Side-chain swaps in an antibody Fv designed against CriR

The target was the transcriptional regulator CriR from Enterobacterales: MTEPLTLLIVEDETLLAEMHAEYIRHIPGFKQIWLAGNLAQARMMIDRFKPGLILLDNYLPDGKGITLLHELMQSRYPGGVVFTTAASDMETVAEAVT

The starting Fv, numbered sequentially along each chain, was: VH: QVQLQESGPGLVKPSETLSLTCTVSGGSISRRLISWGWIRQPPGKGLEWIGSIFSSGLANYNPSLKSRVTISVDTSKNQFSLKMNSMTAADTAVYYCARLRPLQLQPGEIDWGDYFDYWGQGTLVTVSS VL: QSALTQPPSVSGAPGQRVAISCTGSSANIEDLDPVHWYQQLPRTAPKLLIYGNDKRASGVPDRFSGSQSGTSASLVITGLQPEDEADYFCQSTDDSVNAVVFGTGTKVTVL

Folding the sequences together gives this model.
């Protein structure tokens, strides 16, 4: 009955991306997490999987996350986007899904 | 290659606290996305998950046991531990430690279907006066 | 809260096929909730047998297979051998409380 929560983490630092994923897996209700290390992977995964929530870092190897944020806003993407800077952003993600 | 070994007392008096330690060898306890679990099995009965912990200290517990269970990790010793308060005869069981990992069907995908790939050999804990 | 029900016992002669069911207490095991299987030989620790519904762990003979369909999961042993006499447990997750859930267990007897 309840639809599963799904998350895409867009972060080029692998260890940091995995720390975010680990924290989220502690929260009930998430069924699927994807990790993208750059904007190209992120766009592909968004198109393919339509994640319900996106955790987006601004500084990525192939450009700035703000460009992807603008694309998603213009297309009226139904999923949520959280623009990240630090560990405090994980509390924001947790609050958004509860 | 990874090995887990339980250690601790085999006999606990009623109302006292059980304290067990699992030592991990052949691999690091600090791997991200891997968690470390405690499972018990009363003699002749089934398996009951007690709880699991990431090396970061984030833990999940069986709701029926949560009020009296604490799991902790010591990364410097490559160990994790179980404390269970207020032991009764009903807590007599073989206690296992095990490694819990996510189901990853493709790189960069993490499903919520965690499973235990390595188990310790188990230690019998008897609660008796 | 989901519990996983298995038959208490199944039996078969050497060479025969046996199947073990694993059914959720809410009448459904959903396609997004993978089921895993463990073999426990007498006086030993459980050992991973099948993960992700149908994937065999390293070293597991191909006479062991797993599947999931709608409301239940199944472990099938073909070509039953004397060394297959053991307890078998399914396992999944109750994601409403982030809990690991084991099945009730099935004793396989080789006649």
């Amino acid at each position: 009955m309840t639809e599963p929560l799904t998350l895409l983490i867009v972060e080029d630092e692998t260890l940091l991306a995995e720390m975010h994923a680990e924290y989220i897996r502690h929260i009930p209700g998430f069924k699927q997490i994807w990790l993208a290390g750059n904007l190209a992977q992120a766009r592909m995964m968004i198109d393919r999987f339509k994640p319900g929530l996106i955790l987006l870092d601004n500084y990525l190897p192939d450009g700035k996350g703000i460009t992807l944020l603008h694309e998603l806003m213009q297309s009226r993407y139904p999923g949520g986007v959280v623009f990240t800077t630090a560990a405090s952003d994980m509390e924001t993600v947790a609050e958004a899904v509860t | 290659q990874v090995q887990l070994q339980e250690s601790g007392p085999g006999l606990v008096k009623p109302s006292e606290t059980l304290s067990l330690t699992c030592t991990v060898s052949g691999g690091s306890i600090s791997r991200r996305l891997i968690s470390w679990g405690w499972i018990r099995q009363p003699p002749g009965k089934g398996l009951e998950w007690i709880g699991s912990i990431f090396s970061s200290g984030l833990a999940n517990y069986n709701p029926s046991l949560k009020s009296r269970v604490t799991i902790s990790v010591d990364t410097s010793k490559n160990q994790f531990s179980l404390k269970m308060n207020s032991m009764t005869a009903a807590d007599t069981a073989v206690y296992y430690c095990a490694r819990l990992r996510p189901l990853q069907l493709q790189p960069g995908e993490i499903d919520w279907g965690d499973y235990f790939d390595y188990w310790g050999q188990g230690t019998l804990v008897t609660v008796s006066s | 809260q989901s519990a996983l029900t298995q038959p208490p016992s199944v039996s078969g002669a050497p060479g025969q096929r046996v199947a073990i069911s694993c059914t959720g207490s809410s009448a459904n095991i959903e396609d997004l909730d993978p089921v895993h299987w463990y073999q426990q030989l007498p006086r030993t620790a459980p050992k991973l047998l099948i993960y992700g519904n149908d994937k065999r762990a390293s070293g597991v003979p191909d006479r062991f297979s797993g599947s999931q369909s709608g409301t239940s999961a199944s472990l099938v042993i073909t070509g039953l051998q004397p060394e297959d006499e053991a307890d078998y447990f399914c396992q999944s997750t109750d994601d409403s409380v982030n809990a690991v859930v084991f099945g009730t267990g099935t004793k396989v007897t080789v006649l």

All structures and binding outcomes here were predicted computationally rather than measured.

Trial 1 combined heavy E109M and I110E, both in CDR-H3, with light S96R in CDR-L3. Heavy E109 had rested against target W34, while heavy I110 had contacted target R25 and L35 and made a backbone hydrogen bond to target I33. Light S96 only grazed target P28. The variant was predicted to bind more loosely than the running best, still the starting design. No reliable pose emerged, but placing a carboxylate against a leucine was a plausible cost.

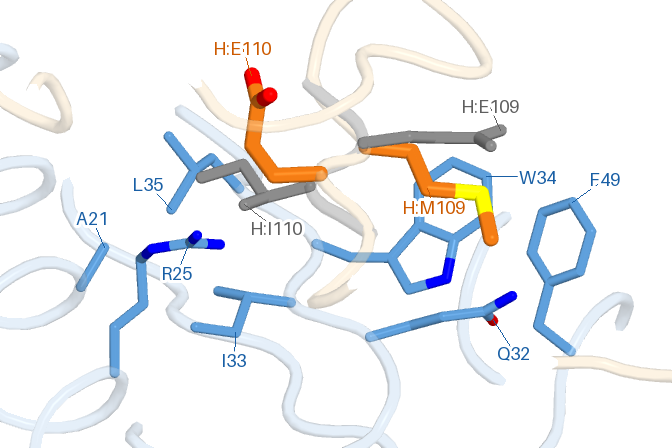
Heavy I110E and E109M near target R25, I33, W34 and L35, with old side chains gray, new ones orange and target residues blue. These views use one predicted model apiece and draw its polar contacts as dashes; some don't hold up in repeat predictions, and the text doesn't count them.

Trial 2 made heavy G108N and I110V. The backbone of heavy G108 had hydrogen-bonded to that of target L35, beside the contacts of heavy I110. Relative to the running best, the pair seemed in the model to disfavor complex formation. The pose was uncertain. Glycine can adopt backbone angles that strain other residues, and valine reaches less far than isoleucine, so either swap might have disturbed this strand pairing.

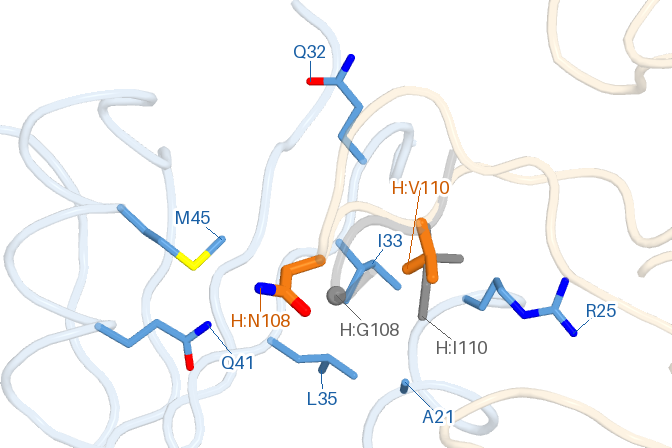
Heavy I110V and G108N near target R25, I33 and L35.

Trial 3 changed CDR-H3 through heavy G108S, W112R and D114R. Besides the backbone bond of heavy G108, this involved heavy W112, which lay against target R25, F30 and K31, and heavy D114, which formed a salt bridge with target R25. With these swaps introduced, binding was expected to weaken. The complex could not be placed with confidence, though adding arginines to an already positive patch suggested repulsion.

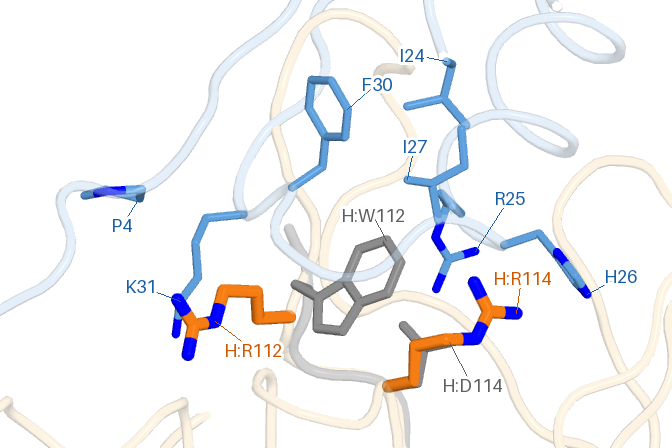
Heavy W112R and D114R, laid onto the earlier design's pose, near target R25, F30 and K31.

Trial 4 joined heavy R32Q with light D33P and D95T. Heavy R32, in CDR-H1, had stretched across target L15, E18 and M19 and paired with target E22. The light aspartates, in CDR-L1 and CDR-L3, had formed salt bridges to target K31. Predicted binding was looser than for the running best, and no dependable pose came out. Every swap removed a charge complementary to the target, a likely explanation that singled out none of them.

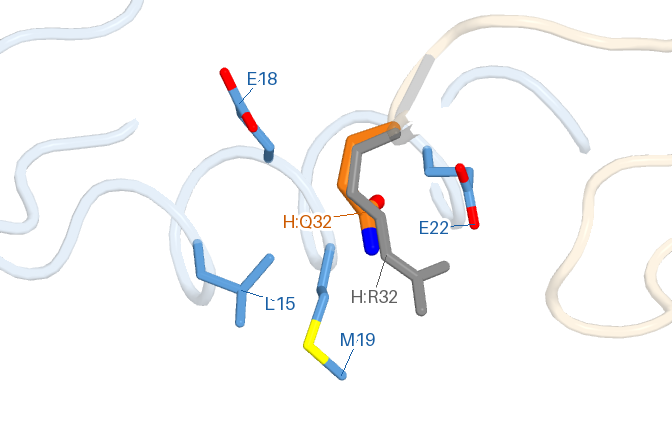
Heavy R32Q, laid onto the earlier design's pose, near target L15, E18, M19 and E22.

Trial 5 introduced heavy L33V with light E30W and L32H. Heavy L33, in CDR-H1, had nestled against E18, A21 and E22 on a target helix, its backbone hydrogen-bonding to target E22. Neither CDR-L1 residue had touched the target consistently. The computed effect was to disfavor the complex. With no trustworthy pose, the cause stayed open, but a shorter, beta-branched valine might have fitted the helix surface poorly.

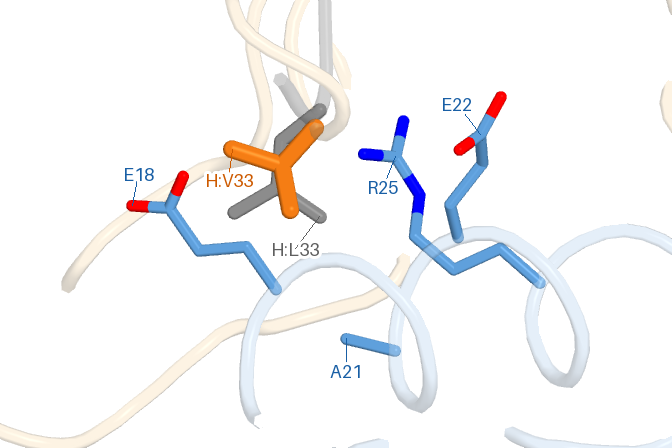
Heavy L33V near target E18, A21, E22 and R25.

Trial 6 paired heavy F54K in CDR-H2 with heavy D111Q in CDR-H3. The phenylalanine had leaned on target E22, and the aspartate had hydrogen-bonded to target Q32. The swaps were predicted to weaken binding, and the pose was unresolved. Lysine could in principle attract target E22, but it gave up a flat packing surface and brought positive charge near target R25.

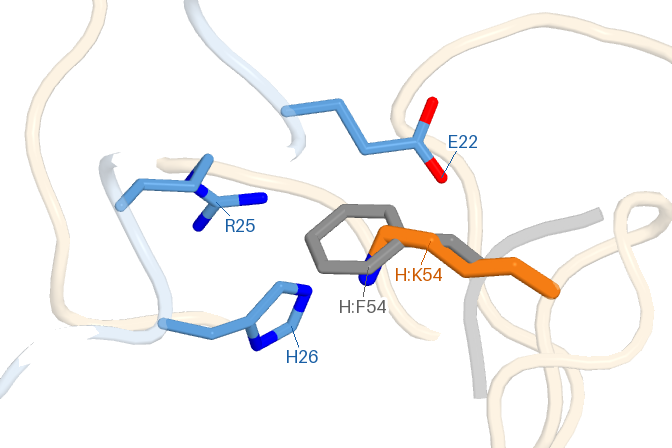
Heavy F54K near target E22, R25 and H26.

Trial 7 made heavy D111N, again at the partner of target Q32, and light V35I, at a CDR-L1 position with no lasting target contact. The variant was predicted to bind more tightly and became the running best. Heavy N111 kept the hydrogen bond and also settled against target Q32, while light I35 stayed off the target. Elsewhere, heavy S56 lost its hydrogen bond to target E22. Asparagine preserves aspartate's length and can both donate and accept hydrogen bonds, which may have suited the neutral glutamine, although an indirect light-chain effect remained possible.

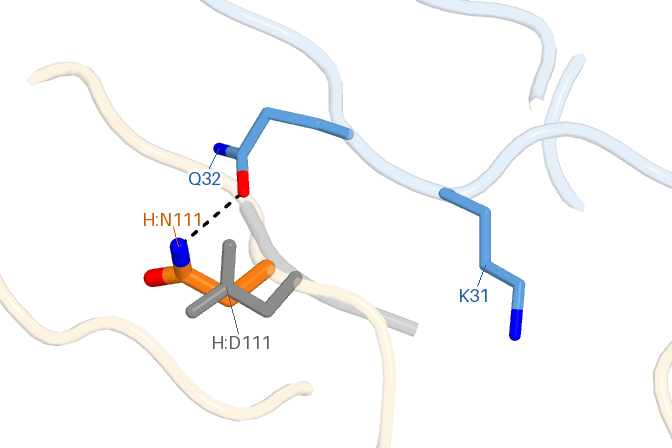
Heavy D111N near target K31 and Q32.

Trial 8, built on that design, combined heavy L33F and L58S with light D95M. Heavy L33 had sat against the helix at target A21, and heavy L58, in CDR-H2, against target Y23 and H26. Light D95 had paired with target K31 and bonded to the backbone of target G29. Relative to the running best, the modelled complex was strongly disfavored and had no clear pose. Crowding by the phenylalanine, lost packing and a lost salt bridge were all candidate causes.

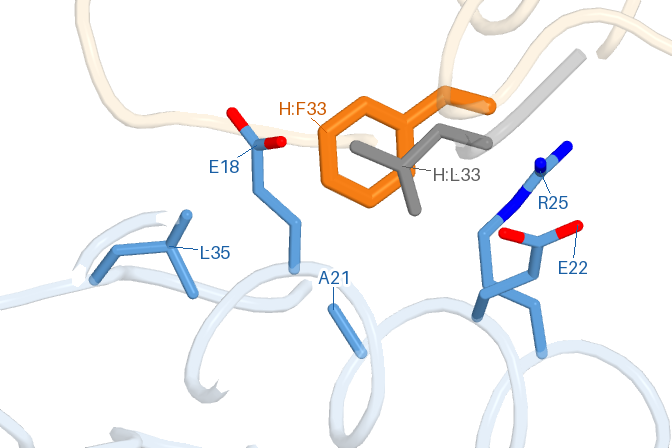
Heavy L33F near target E18, A21, E22 and R25.

Trial 9 made heavy L58I, facing target Y23 and H26, and heavy E109V, facing target W34. With this pair in place, binding was expected to weaken. No credible pose was available to explain it. Both swaps put a branch next to the backbone, which might have altered the shape of their loops.

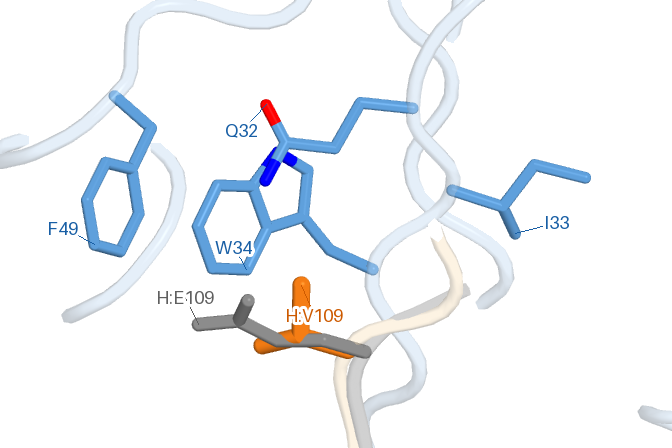
Heavy E109V near target Q32, I33 and W34.

Trial 10 brought together heavy D114R, light D95E and light N98L. The aspartates had paired with target R25 and K31, respectively, and light N98, in CDR-L3, had hydrogen-bonded to the backbone of target R25 and H26. The variant was predicted to bind far more loosely than the running best. Its pose was uncertain, but charge reversal opposite target R25 was again a suspect, and a leucine side chain cannot make hydrogen bonds.

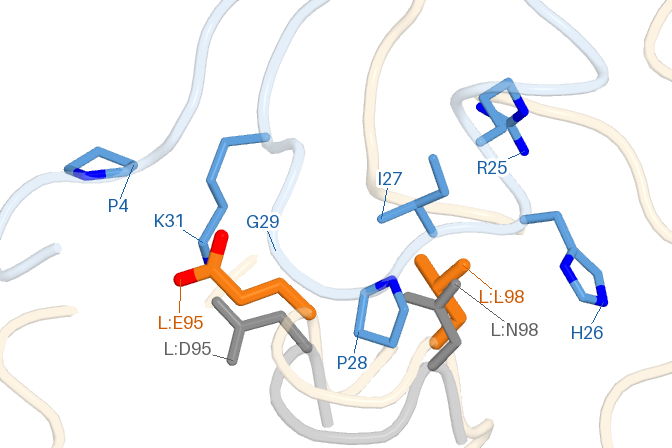
Light N98L and D95E, laid onto the earlier design's pose, near target R25, H26, P28 and K31.

Trial 11 made heavy L33W and L58H, replacing the leucines that touched target E18, A21 and E22 and target Y23 and H26, respectively. In the prediction, the pair strongly disfavored complex formation, leaving no reliable pose. Tryptophan may have been too bulky for the space over target A21, consistent with the phenylalanine variant, though neither was tested alone.

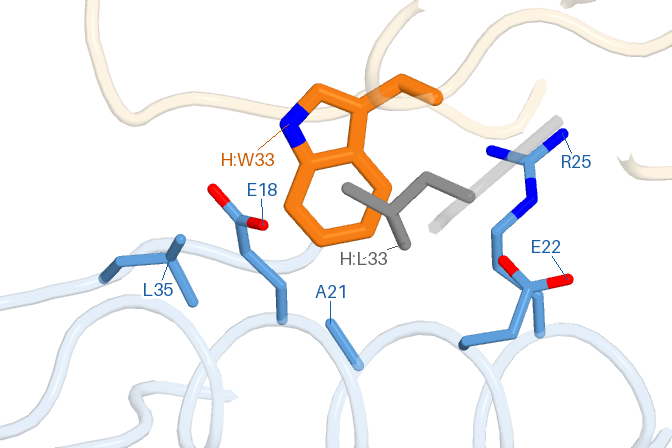
Heavy L33W near target E18, A21, E22 and R25.

Trial 12 combined heavy G108K and I110V. These positions made backbone hydrogen bonds to target L35 and I33, and the isoleucine side chain lay against target R25, I33 and L35. The swaps were predicted to weaken binding greatly, and the complex had no settled pose. As in trial 2, losing glycine and trimming isoleucine could have spoiled the fit along the strand.

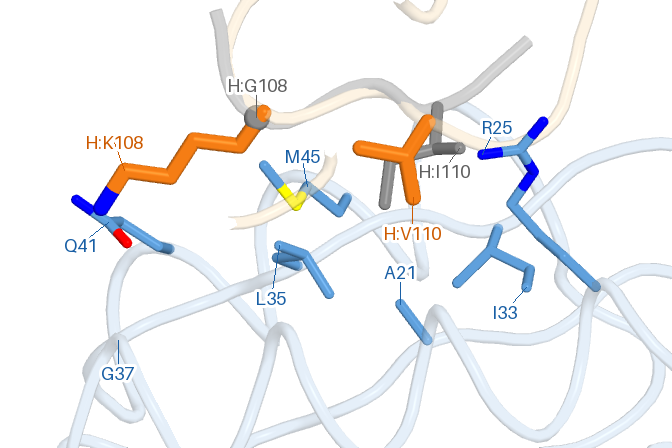
Heavy I110V and G108K near target R25, I33 and L35.

Trial 13 made heavy F54R and L58I, where the old residues had met target E22 and target Y23 and H26, respectively. Computed binding was much looser than for the running best. No convincing pose emerged. Like the earlier lysine, arginine replaced an aromatic ring with a positive group near target R25, but heavy L58I could also have contributed.

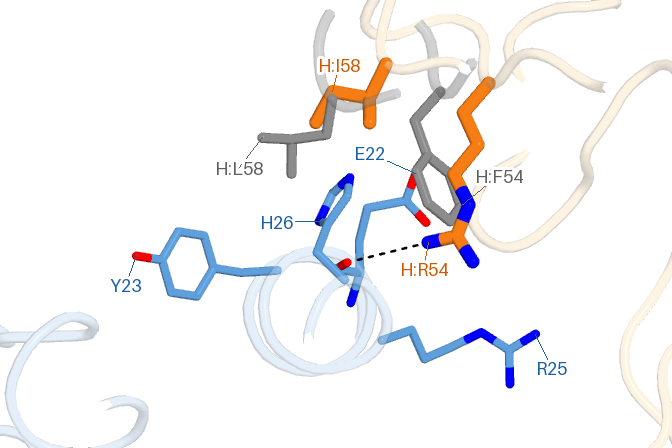
Heavy F54R and L58I near target E22, Y23, R25 and H26.

Trial 14 introduced heavy R32K, F54Y and L58H. In the running best, heavy R32 lay along target L15, E18 and M19, heavy F54 touched target E22, and heavy L58 touched target Y23 and H26. The swaps were predicted to favor complex formation, and all were carried forward. Heavy K32 touched only target M19, and heavy H58 only target H26, but heavy Y54 now reached target H26 as well as E22. Rings gathered around the target histidine may have helped. Heavy L58H had also appeared in trial 11, so it was evidently tolerable in the right company.

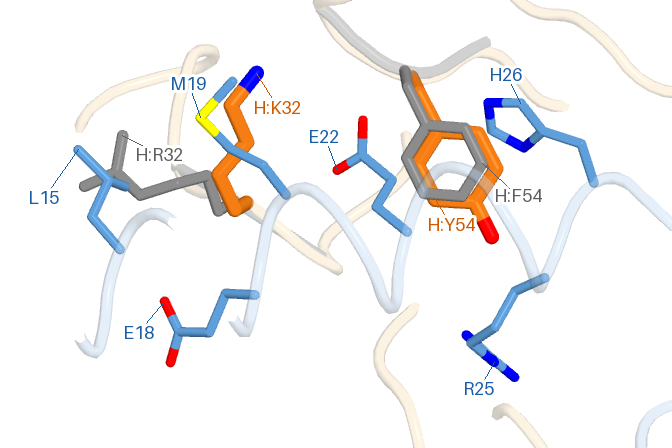
Heavy R32K and F54Y near target E18, M19, E22 and H26.

Trial 15 made heavy K32R, heavy Q106E in CDR-H3 and light T93L in CDR-L3. The lysine had touched target M19, and the other positions had no persistent target contact. With these swaps introduced, binding was expected to improve, and the variant became the running best. Heavy R32 lay against target E18 and M19 and formed a salt bridge with target E22. Heavy E106 met target W34 and paired with target R48. Light L93 remained off the target, and light N98 lost its bond to the backbone of target H26. The added charge pairing probably helped, though no swap was isolated.

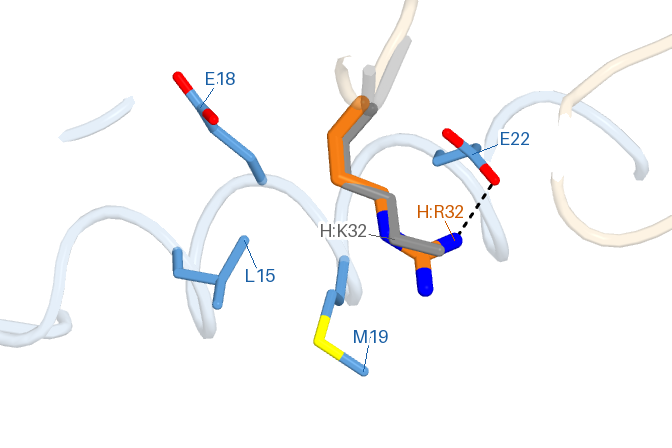
Heavy K32R near target L15, E18, M19 and E22.

Trial 16 combined heavy H58L with light L32T and V97I. The histidine had rested on target H26, while neither light residue had engaged the target steadily. Predicted binding was far looser than for the running best. Yet heavy L58 touched both target Y23 and H26, heavy R32 regained target L15, and light N98 recovered its bond to target H26. Light T32 brushed target K31, and light I97 stayed clear. These contacts did not explain the drop, a reminder that touching more of a target need not improve a prediction.

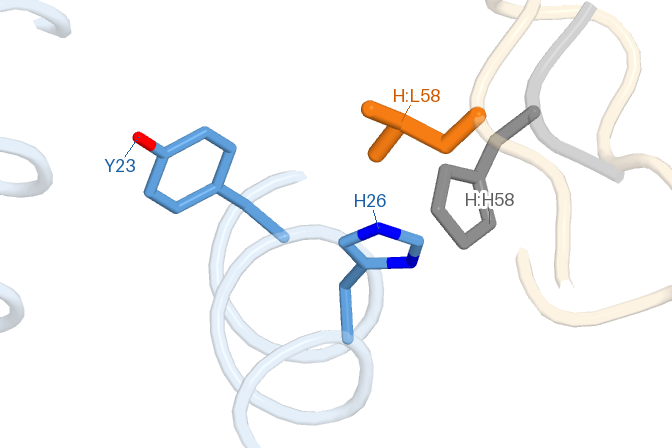
Heavy H58L near target Y23 and H26.

The best design overall came from trial 15, and carried heavy F54Y, L58H, Q106E and D111N and light V35I and T93L, with heavy R32 restored. It was predicted to bind far better than the start, with a moderately confident interface. Its sequence was: VH: QVQLQESGPGLVKPSETLSLTCTVSGGSISRRLISWGWIRQPPGKGLEWIGSIYSSGHANYNPSLKSRVTISVDTSKNQFSLKMNSMTAADTAVYYCARLRPLQLEPGEINWGDYFDYWGQGTLVTVSS VL: QSALTQPPSVSGAPGQRVAISCTGSSANIEDLDPIHWYQQLPRTAPKLLIYGNDKRASGVPDRFSGSQSGTSASLVITGLQPEDEADYFCQSLDDSVNAVVFGTGTKVTVL

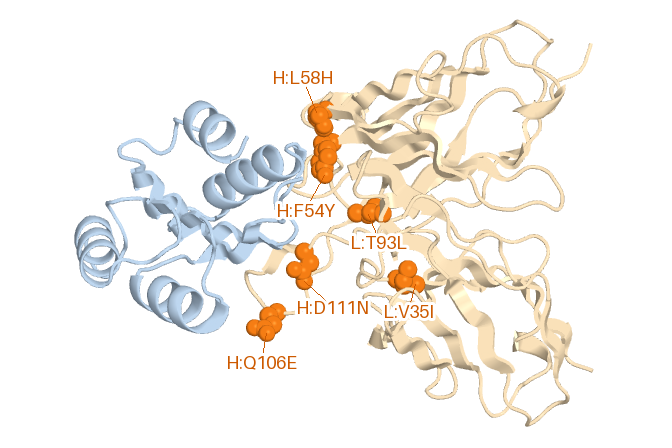
The final complex, with the target pale blue, the binder pale orange and side chains that differ from the start as orange spheres.

Taken together, the predictions favored a CDR-H3 that paired backbone to backbone with target K31, I33 and L35, using glycine at heavy 108, isoleucine at heavy 110 and tryptophan at heavy 112. Along the target helix, they favored leucine at heavy 33 over target A21, and rings at heavy 54 and 58 against target H26. They also favored complementary charges: heavy R32 for target E22, heavy E106 for target R48, heavy D114 for target R25, and light D33 and D95 for target K31. Heavy E109 lay against target W34 and hydrogen-bonded to target Q32, which heavy N111 no longer steadily contacted.

The changes to avoid, on these predictions, were positive side chains near target R25, loss of the aspartates around target K31, smaller or bulkier replacements for heavy L33, and substitutions at heavy G108 and I110. Because every trial combined swaps, each preference remained an inference.